Client: The target is a YCII-related domain-containing protein from Solirubrobacterales.

Target sequence: MPSFLFSFRAPRDYAPTADTRADWNGFFQGLSPHLEDIGNPIFSRQSVGETGGATVLGGYTLINAGSLEEARELAAGCPLVTRGGGVEIGEITPLSEMPGATRAGSQTTTA

Starting nanobody, numbered sequentially along the chain: DVQLQASGGGSVQAGGSLRLSCVASQNVSSFILTGWYRQVPGSQRERVALIFLDTIDYAGSVEGRFTISRDNAKNSIYLQMNNLKPEDSAVYYCRAITNRGYWGQGTQVTVSS

Structure prediction before any mutation:
Amino acid sequence: MPSFLFSFRAPRDYAPTADTRADWNGFFQGLSPHLEDIGNPIFSRQSVGETGGATVLGGYTLINAGSLEEARELAAGCPLVTRGGGVEIGEITPLSEMPGATRAGSQTTTA
Amino acid sequence: DVQLQASGGGSVQAGGSLRLSCVASQNVSSFILTGWYRQVPGSQRERVALIFLDTIDYAGSVEGRFTISRDNAKNSIYLQMNNLKPEDSAVYYCRAITNRGYWGQGTQVTVSS
């Protein structure tokens, strides 16, 4: 089962409330059968290089899903989506599956 | 890593009761989420009852008939199932999230008319 990173992107003016806490609880309860790691909120952050944009890193979750499209459907309930933020979704490629992971000769990664 | 051992399934006639148990290899009081899912062949696992932080959530089809509880001294999570119906027949799985997610091996519940 493929693994996906949900990188939660909060608006810079995001402020937690009782309503947002309830929405997050519902979101994670709905994700529960897919959760590889529920992750953690992130409140302190810094940047090196270009990471700019209207939103900031607010937390992360790891999930298992059958496809990137299923992962997108699961992320749609994220409370940030209706509050000026969102979810950046990445399919995780295990290092052992990278080109050149074999012991035979050097191999080049194709774009 | 957490191991979850589910038990207490069996056969019962409609209207009967069963109590499922899930024994964890770690302190259940520290779990972020714990609970029960169920599955019939050919379907995805469906939520039955969850304890998530300070809240308990039941599927509508079991509300009022099923009760989830936790016994920290025994590292156990229970599902008391009353007034069982044939549509409750399934394999029941315990679920725990410490941060990482874990599944128990499941226990069969069969309810006959």
């Amino acid at each position: 089962m493929p693994s996906f990173l949900f990188s939660f992107r909060a608006p810079r003016d995001y402020a937690p409330t009782a309503d947002t806490r309830a929405d997050w609880n519902g979101f994670f309860q709905g994700l529960s059968p897919h959760l590889e790691d529920i992750g953690n909120p992130i409140f302190s952050r810094q940047s090196v290089g270009e990471t700019g944009g209207a939103t900031v890193l607010g937390g992360y979750t790891l999930i298992n899903a059958g496809s990137l499209e299923e992962a997108r459907e699961l992320a749609a309930g994220c409370p940030l989506v209706t509050r000026g933020g969102g979810v950046e979704i990445g399919e995780i490629t295990p290092l052992s599956e990278m080109p050149g992971a074999t012991r035979a000769g050097s191999q080049t990664t194709t774009a | 890593d957490v191991q979850l051992q589910a038990s207490g399934g069996g056969s019962v006639q409609a209207g009967g009761s069963l109590r499922l148990s899930c024994v964890a290899s770690q302190n259940v009081s520290s779990f972020i989420l714990t609970g029960w899912y169920r599955q019939v062949p050919g379907s995805q696992r469906e939520r039955v009852a969850l304890i998530f932080l300070d809240t308990i959530d039941y599927a509508g089809s079991v509300e009022g008939r099923f009760t989830i509880s936790r016994d920290n001294a025994k590292n156990s999570i229970y599902l008391q199932m009353n007034n069982l119906k044939p549509e409750d027949s399934a394999v029941y799985y315990c679920r725990a999230i410490t941060n990482r997610g874990y599944w128990g091996q499941g226990t069969q519940v069969t309810v006959s008319s």

Consultant: Every structure and every effect on binding here is a computational prediction, with nothing measured.

Client: Round 1 makes S30K, N99Q and R100P in the nanobody. What happens?

Consultant: Predicted binding is sharply reduced, with no reliable pose. In the starting design, our reference, CDR3 residue N99 hydrogen-bonds to target D37 and the backbone of I38 and G39. R100 only grazes the target, and S30 has no steady contact. Proline might distort the loop beside N99, but the edits can't be separated.

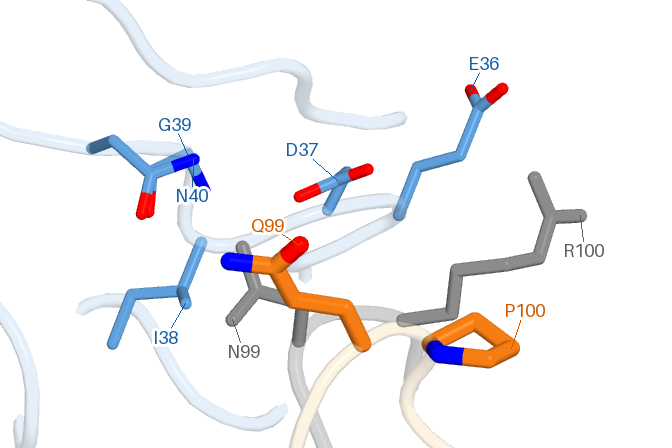
N99Q and R100P overlaid on the reference pose near target E36 to N40, with old side chains gray, new ones orange and target residues blue. Each close-up shows one of several predicted models, with close polar atoms joined by dashes; a bond that most other predictions lack is treated as absent in the text.

Client: Round 2 tries L33I, N99R and G101A.

Consultant: Predicted binding falls steeply, and the placement becomes uncertain. In the reference, CDR1 residue L33 rests on target S32, and G101 makes a backbone hydrogen bond with target E36. Alanine may restrict a conformation that glycine allows, while arginine may be too long for position 99.

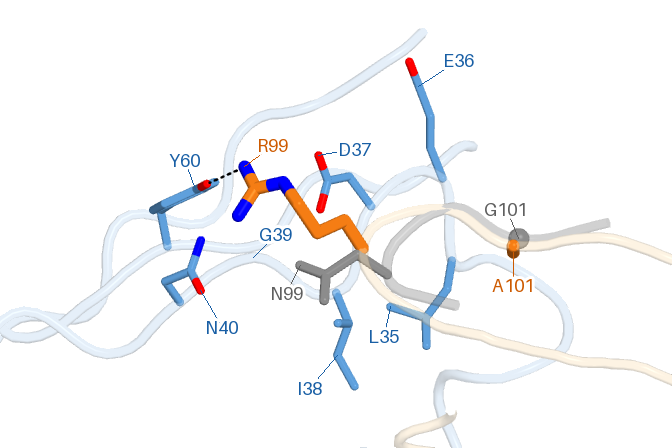
N99R and G101A beside target L35 to N40 and Y60.

Client: And L33I, L53N and N99R in round 3?

Consultant: Again predicted binding is greatly reduced, without a dependable pose. L53, in CDR2, only brushes target N25. G101 is intact this time, so suspicion falls on the shared edits, L33I and N99R, although arginine would seem to complement the target's acidic D37.

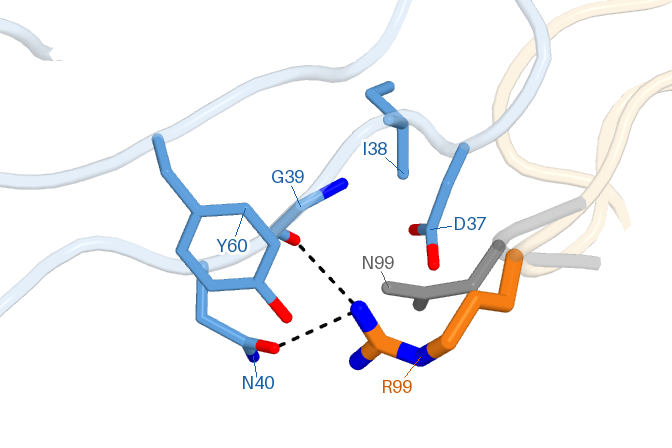
N99R beside target D37 to N40 and Y60.

Client: What about round 4, with F52Y, T55D and N99Q?

Consultant: Predicted binding is improved, and this becomes the reference. Q99 keeps the hydrogen bonds to target D37, I38 and G39, adds one to N40, and packs against D37 instead of I38. Its longer amide side chain plausibly supplies the reach. In CDR2, Y52 lies against the target helix at N25, F28 and Q29, as phenylalanine did, but leaves I38. Position 55 shifts its light touch from Q29 to N25. The gain belongs to the set, though N99Q alone now looks unlikely to explain round 1.

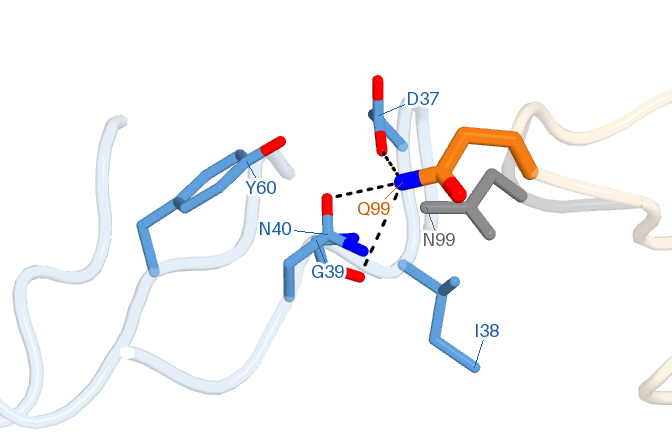
N99Q beside target D37 to N40 and Y60.

Client: Round 5 brings L33Y, Y52S and Q99E.

Consultant: The result is a large reduction in predicted binding, and no trustworthy pose. Serine removes the ring covering the target helix, and tyrosine adds bulk against target S32. Glutamate has glutamine's shape but lacks its side-chain hydrogen-bond donor and would put negative charge beside target D37. Any of these could contribute.

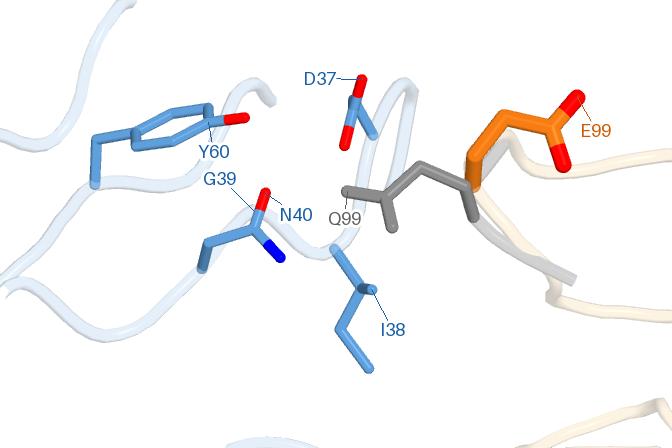
Q99E overlaid on the reference pose near target D37 to N40 and Y60.

Client: How do L33Q, I97Y and Q99H fare in round 6?

Consultant: They reduce predicted binding severely, leaving the complex ill defined. CDR3 residue I97 nestles against target S32, L35 and I38, where tyrosine may not fit. Glutamine makes the contact at 33 polar, and histidine's rigid ring may not reproduce the hydrogen bonds of Q99.

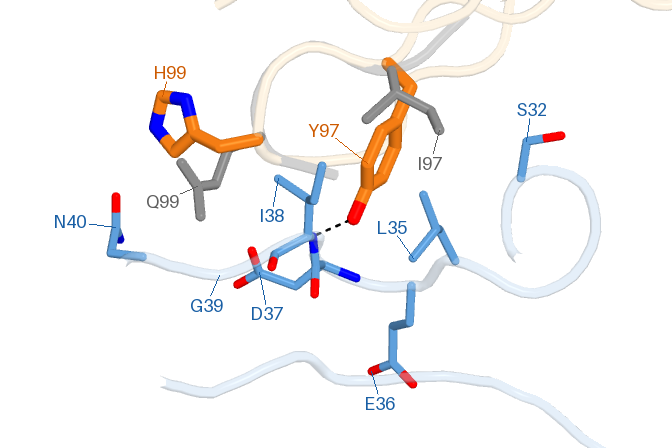
I97Y and Q99H beside target S32 and L35 to N40.

Client: Round 7 has Y52K, R95W and R100N.

Consultant: Predicted binding drops far below the reference, with no settled pose. R95, in CDR3, hydrogen-bonds to the backbone of target S32 and L35. Arginine suits exposed carbonyls near a helix end, and tryptophan is unlikely to substitute. Lysine at 52 also gives up the flat packing surface, while the contact at 100 is marginal.

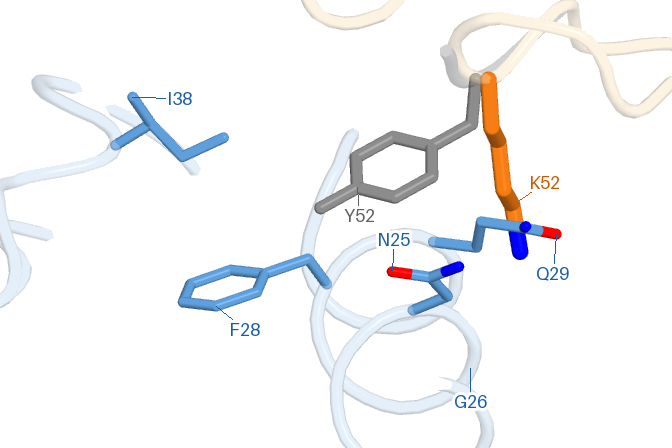
Y52K overlaid on the reference pose near target N25, G26, F28, Q29 and I38.

Client: What do L50K, Q99N and R100Y do in round 8?

Consultant: Predicted binding is much reduced, and the docking is unreliable. Asparagine at 99 held a pose in the starting design, so I suspect the other edits more. Lysine puts a charge where CDR2 residue L50 skims target Q29 and S32, and tyrosine removes one near the acidic target residues E36 and D37.

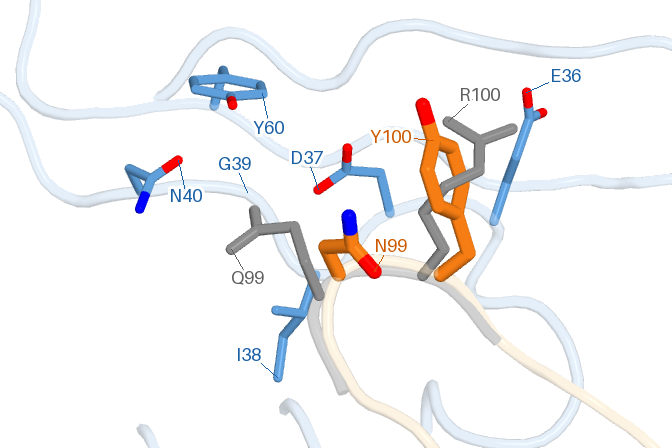
Q99N and R100Y overlaid on the reference pose near target E36 to N40 and Y60.

Client: Round 9 combines I97V, Q99R and G101A.

Consultant: This reduces predicted binding heavily and yields no credible pose. Valine only trims the side chain facing target I38. The other edits repeat the arginine and alanine of round 2, and may disturb CDR3's backbone bonds to target I38 and E36.

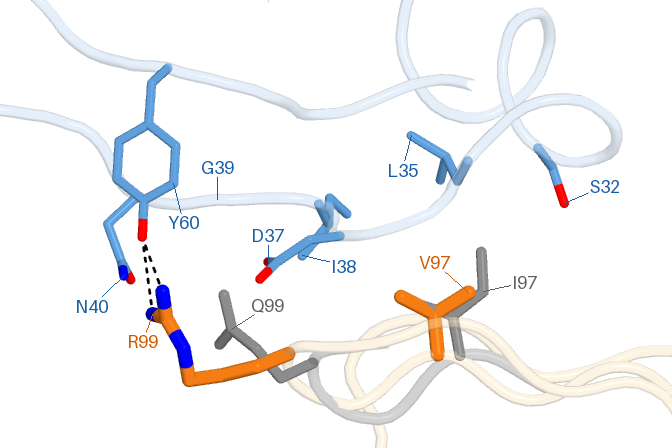
Q99R and I97V beside target S32, L35, D37 to N40 and Y60.

Client: And round 10, with Y52H, D57E and I97F?

Consultant: Predicted binding suffers a large reduction, with the nanobody's position unresolved. Histidine offers the target helix a smaller, more polar ring, and phenylalanine may crowd target L35 and I38, as tyrosine might have. D57, in CDR2, has only a glancing contact with target Q29.

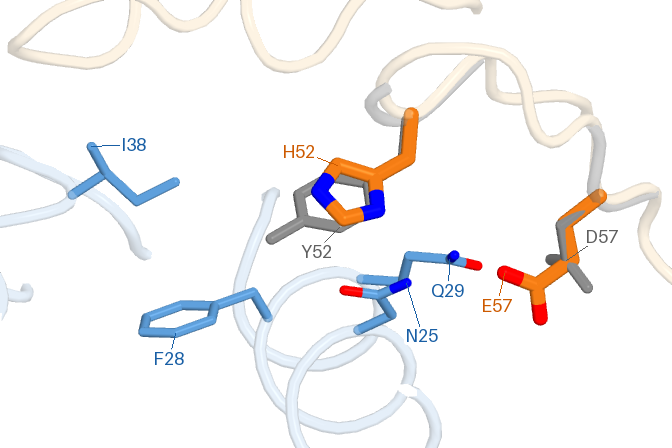
Y52H and D57E overlaid on the reference pose near target N25, F28, Q29 and I38.

Client: Round 11 makes T34I, L50T and I97V.

Consultant: These improve predicted binding and are carried into the reference. T50 hydrogen-bonds to target Q29, which leucine only skimmed, so a small hydroxyl side chain seems to suit that amide. V97 keeps its packing on target I38 while releasing S32 and L35. Neither residue at CDR1 position 34 makes steady contact, so any effect there is probably indirect. In this reference, D55 also hydrogen-bonds to Q29.

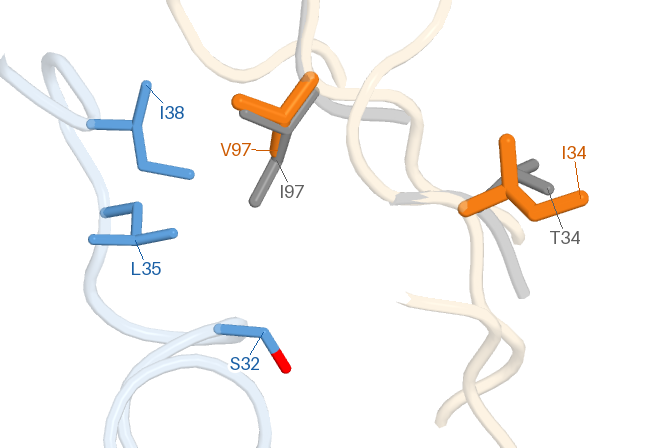
I97V and T34I with target S32, L35 and I38.

Client: What comes of I32S, I56V and G101Y in round 12?

Consultant: Predicted binding is strongly reduced, and no firm pose emerges. Serine removes the nonpolar contact between CDR1 residue I32 and target I38, while I56 only brushes target Q29. Tyrosine at 101 could disrupt the backbone bond to target E36, which would fit the earlier losses involving alanine there.

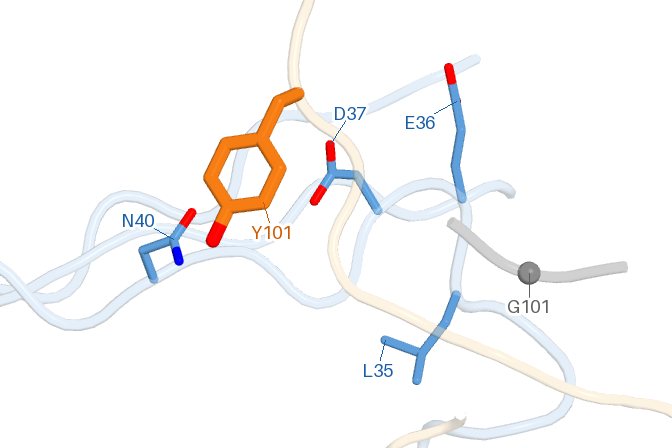
G101Y overlaid on the reference pose near target L35, E36, D37 and N40.

Client: Round 13 tries I51V, D55T and Q99D.

Consultant: A steep reduction in predicted binding follows, with no convincing pose. Aspartate at 99 is shorter than glutamine and, like glutamate, may repel target D37. Threonine could forfeit the bond from D55 to target Q29, though the starting design tolerated it. I51 hardly meets the target.

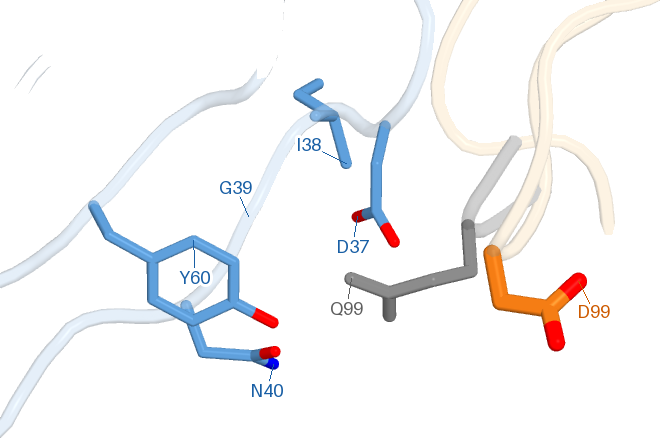
Q99D overlaid on the reference pose near target D37 to N40 and Y60.

Client: How about L33F, R95S and R100S in round 14?

Consultant: Predicted binding is reduced by a wide margin, and the pose is uncertain. Serine is probably too short to reach the target backbone that R95 holds, and phenylalanine may crowd target S32. Losing both arginines also strips positive charge from near target E36 and D37.

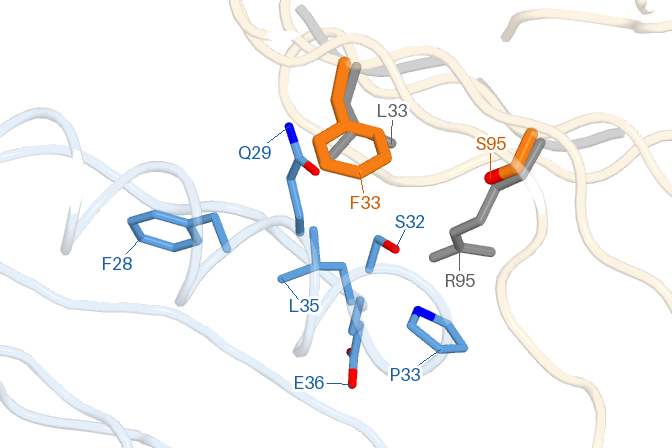
L33F and R95S beside target F28, Q29, S32, P33, L35 and E36.

Client: Round 15 has Y52H, D55G and D57E.

Consultant: Predicted binding ends up far weaker, without a well-defined complex. Glycine has no side chain to bond with target Q29, and histidine replaces the tyrosine that in this reference spans target N25, F28, Q29 and I38. Y52H and D57E also appeared together in round 10, so their effects remain entangled.

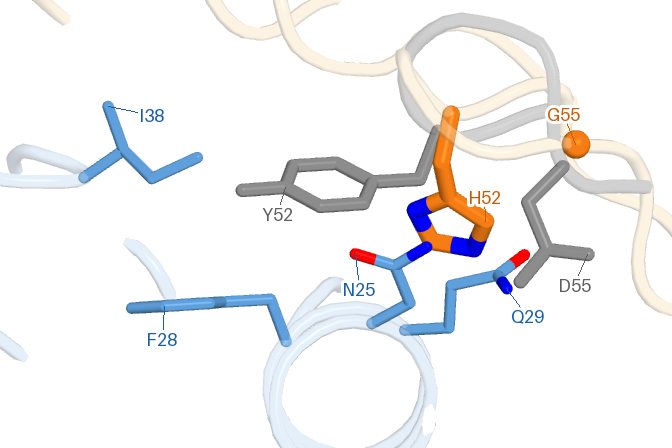
Y52H and D55G overlaid on the reference pose near target N25, F28, Q29 and I38.

Client: And L53K, D57S and T98S in round 16?

Consultant: Predicted binding improves, making this the reference. The edited positions don't explain why: 53 has no steady contact before or after, 57 still grazes target Q29, and 98 still grazes target I38. Elsewhere, the nanobody's framework residue Y37 gains packing on target S32, R95 adds a bond to the backbone of target P33, and I32 leaves target I38. That suggests a subtle reseating.

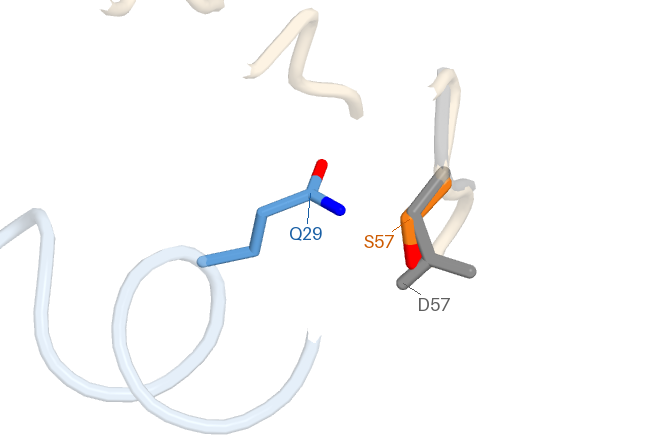
D57S beside target Q29.

Client: Round 17 makes T50L, Y52F and D55V.

Consultant: Predicted binding is greatly reduced, although a pose persists. F52 packs on the same helix residues as tyrosine, but L50 and V55 both lose their hydrogen bonds to target Q29, which I infer is the main cost. Framework Q44 also loses its bond to target E70, and the new contacts of Y37 and R95 vanish. I32 regains target I38 and K53 bonds to target N25, apparently without compensating.

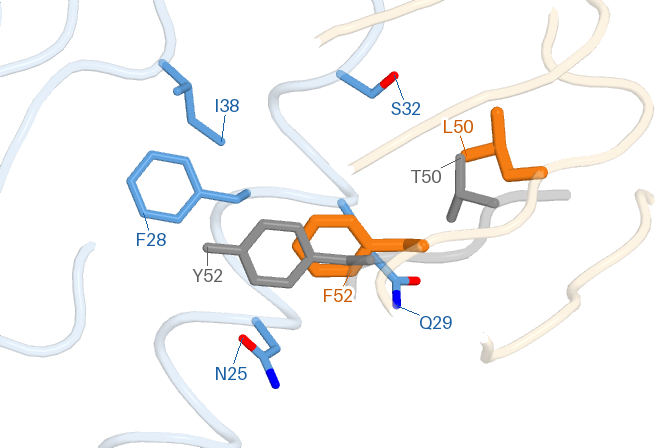
Y52F and T50L beside target N25, F28, Q29, S32 and I38.

Client: Which design is best overall?

Consultant: The one from round 16, combining the edits of rounds 4, 11 and 16. Its modelled interface is confident, and predicted binding is greatly improved over the start.

Its sequence is: DVQLQASGGGSVQAGGSLRLSCVASQNVSSFILIGWYRQVPGSQRERVATIYKDDISYAGSVEGRFTISRDNAKNSIYLQMNNLKPEDSAVYYCRAVSQRGYWGQGTQVTVSS

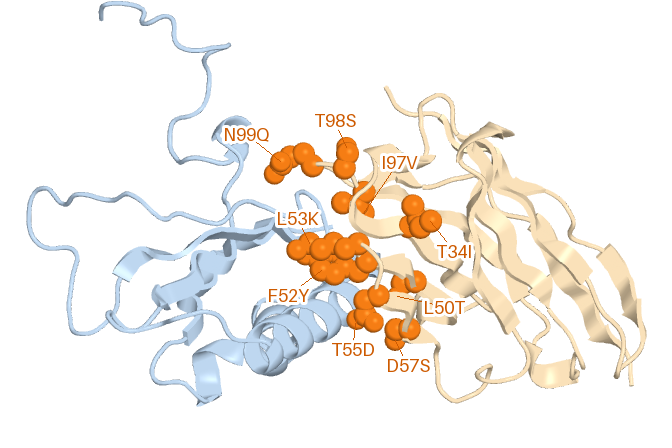
The final complex, with the target pale blue, the nanobody pale orange and side chains that differ from the start as orange spheres.

Client: So what does this target want from a binder?

Consultant: Along the target helix, the predictions favor a six-membered aromatic ring at nanobody position 52, covering N25, F28 and Q29, and short polar residues, T50 and D55, bonding to Q29. Around target S32 and P33, they favor keeping L33, framework Y37 and W103, and R95 to hold the backbone. Framework Q44 adds a bond to target E70.

Along the target's E36 to N40 loop, they favor a compact aliphatic residue at 97 against I38, a neutral amide at 99, preferably glutamine, and glycine at 101. They argue against charge at 99, rings at 97, replacing L33, R95 or R100, and nonpolar residues at both 50 and 55. Every round changes several residues, so these preferences are inferred from combinations.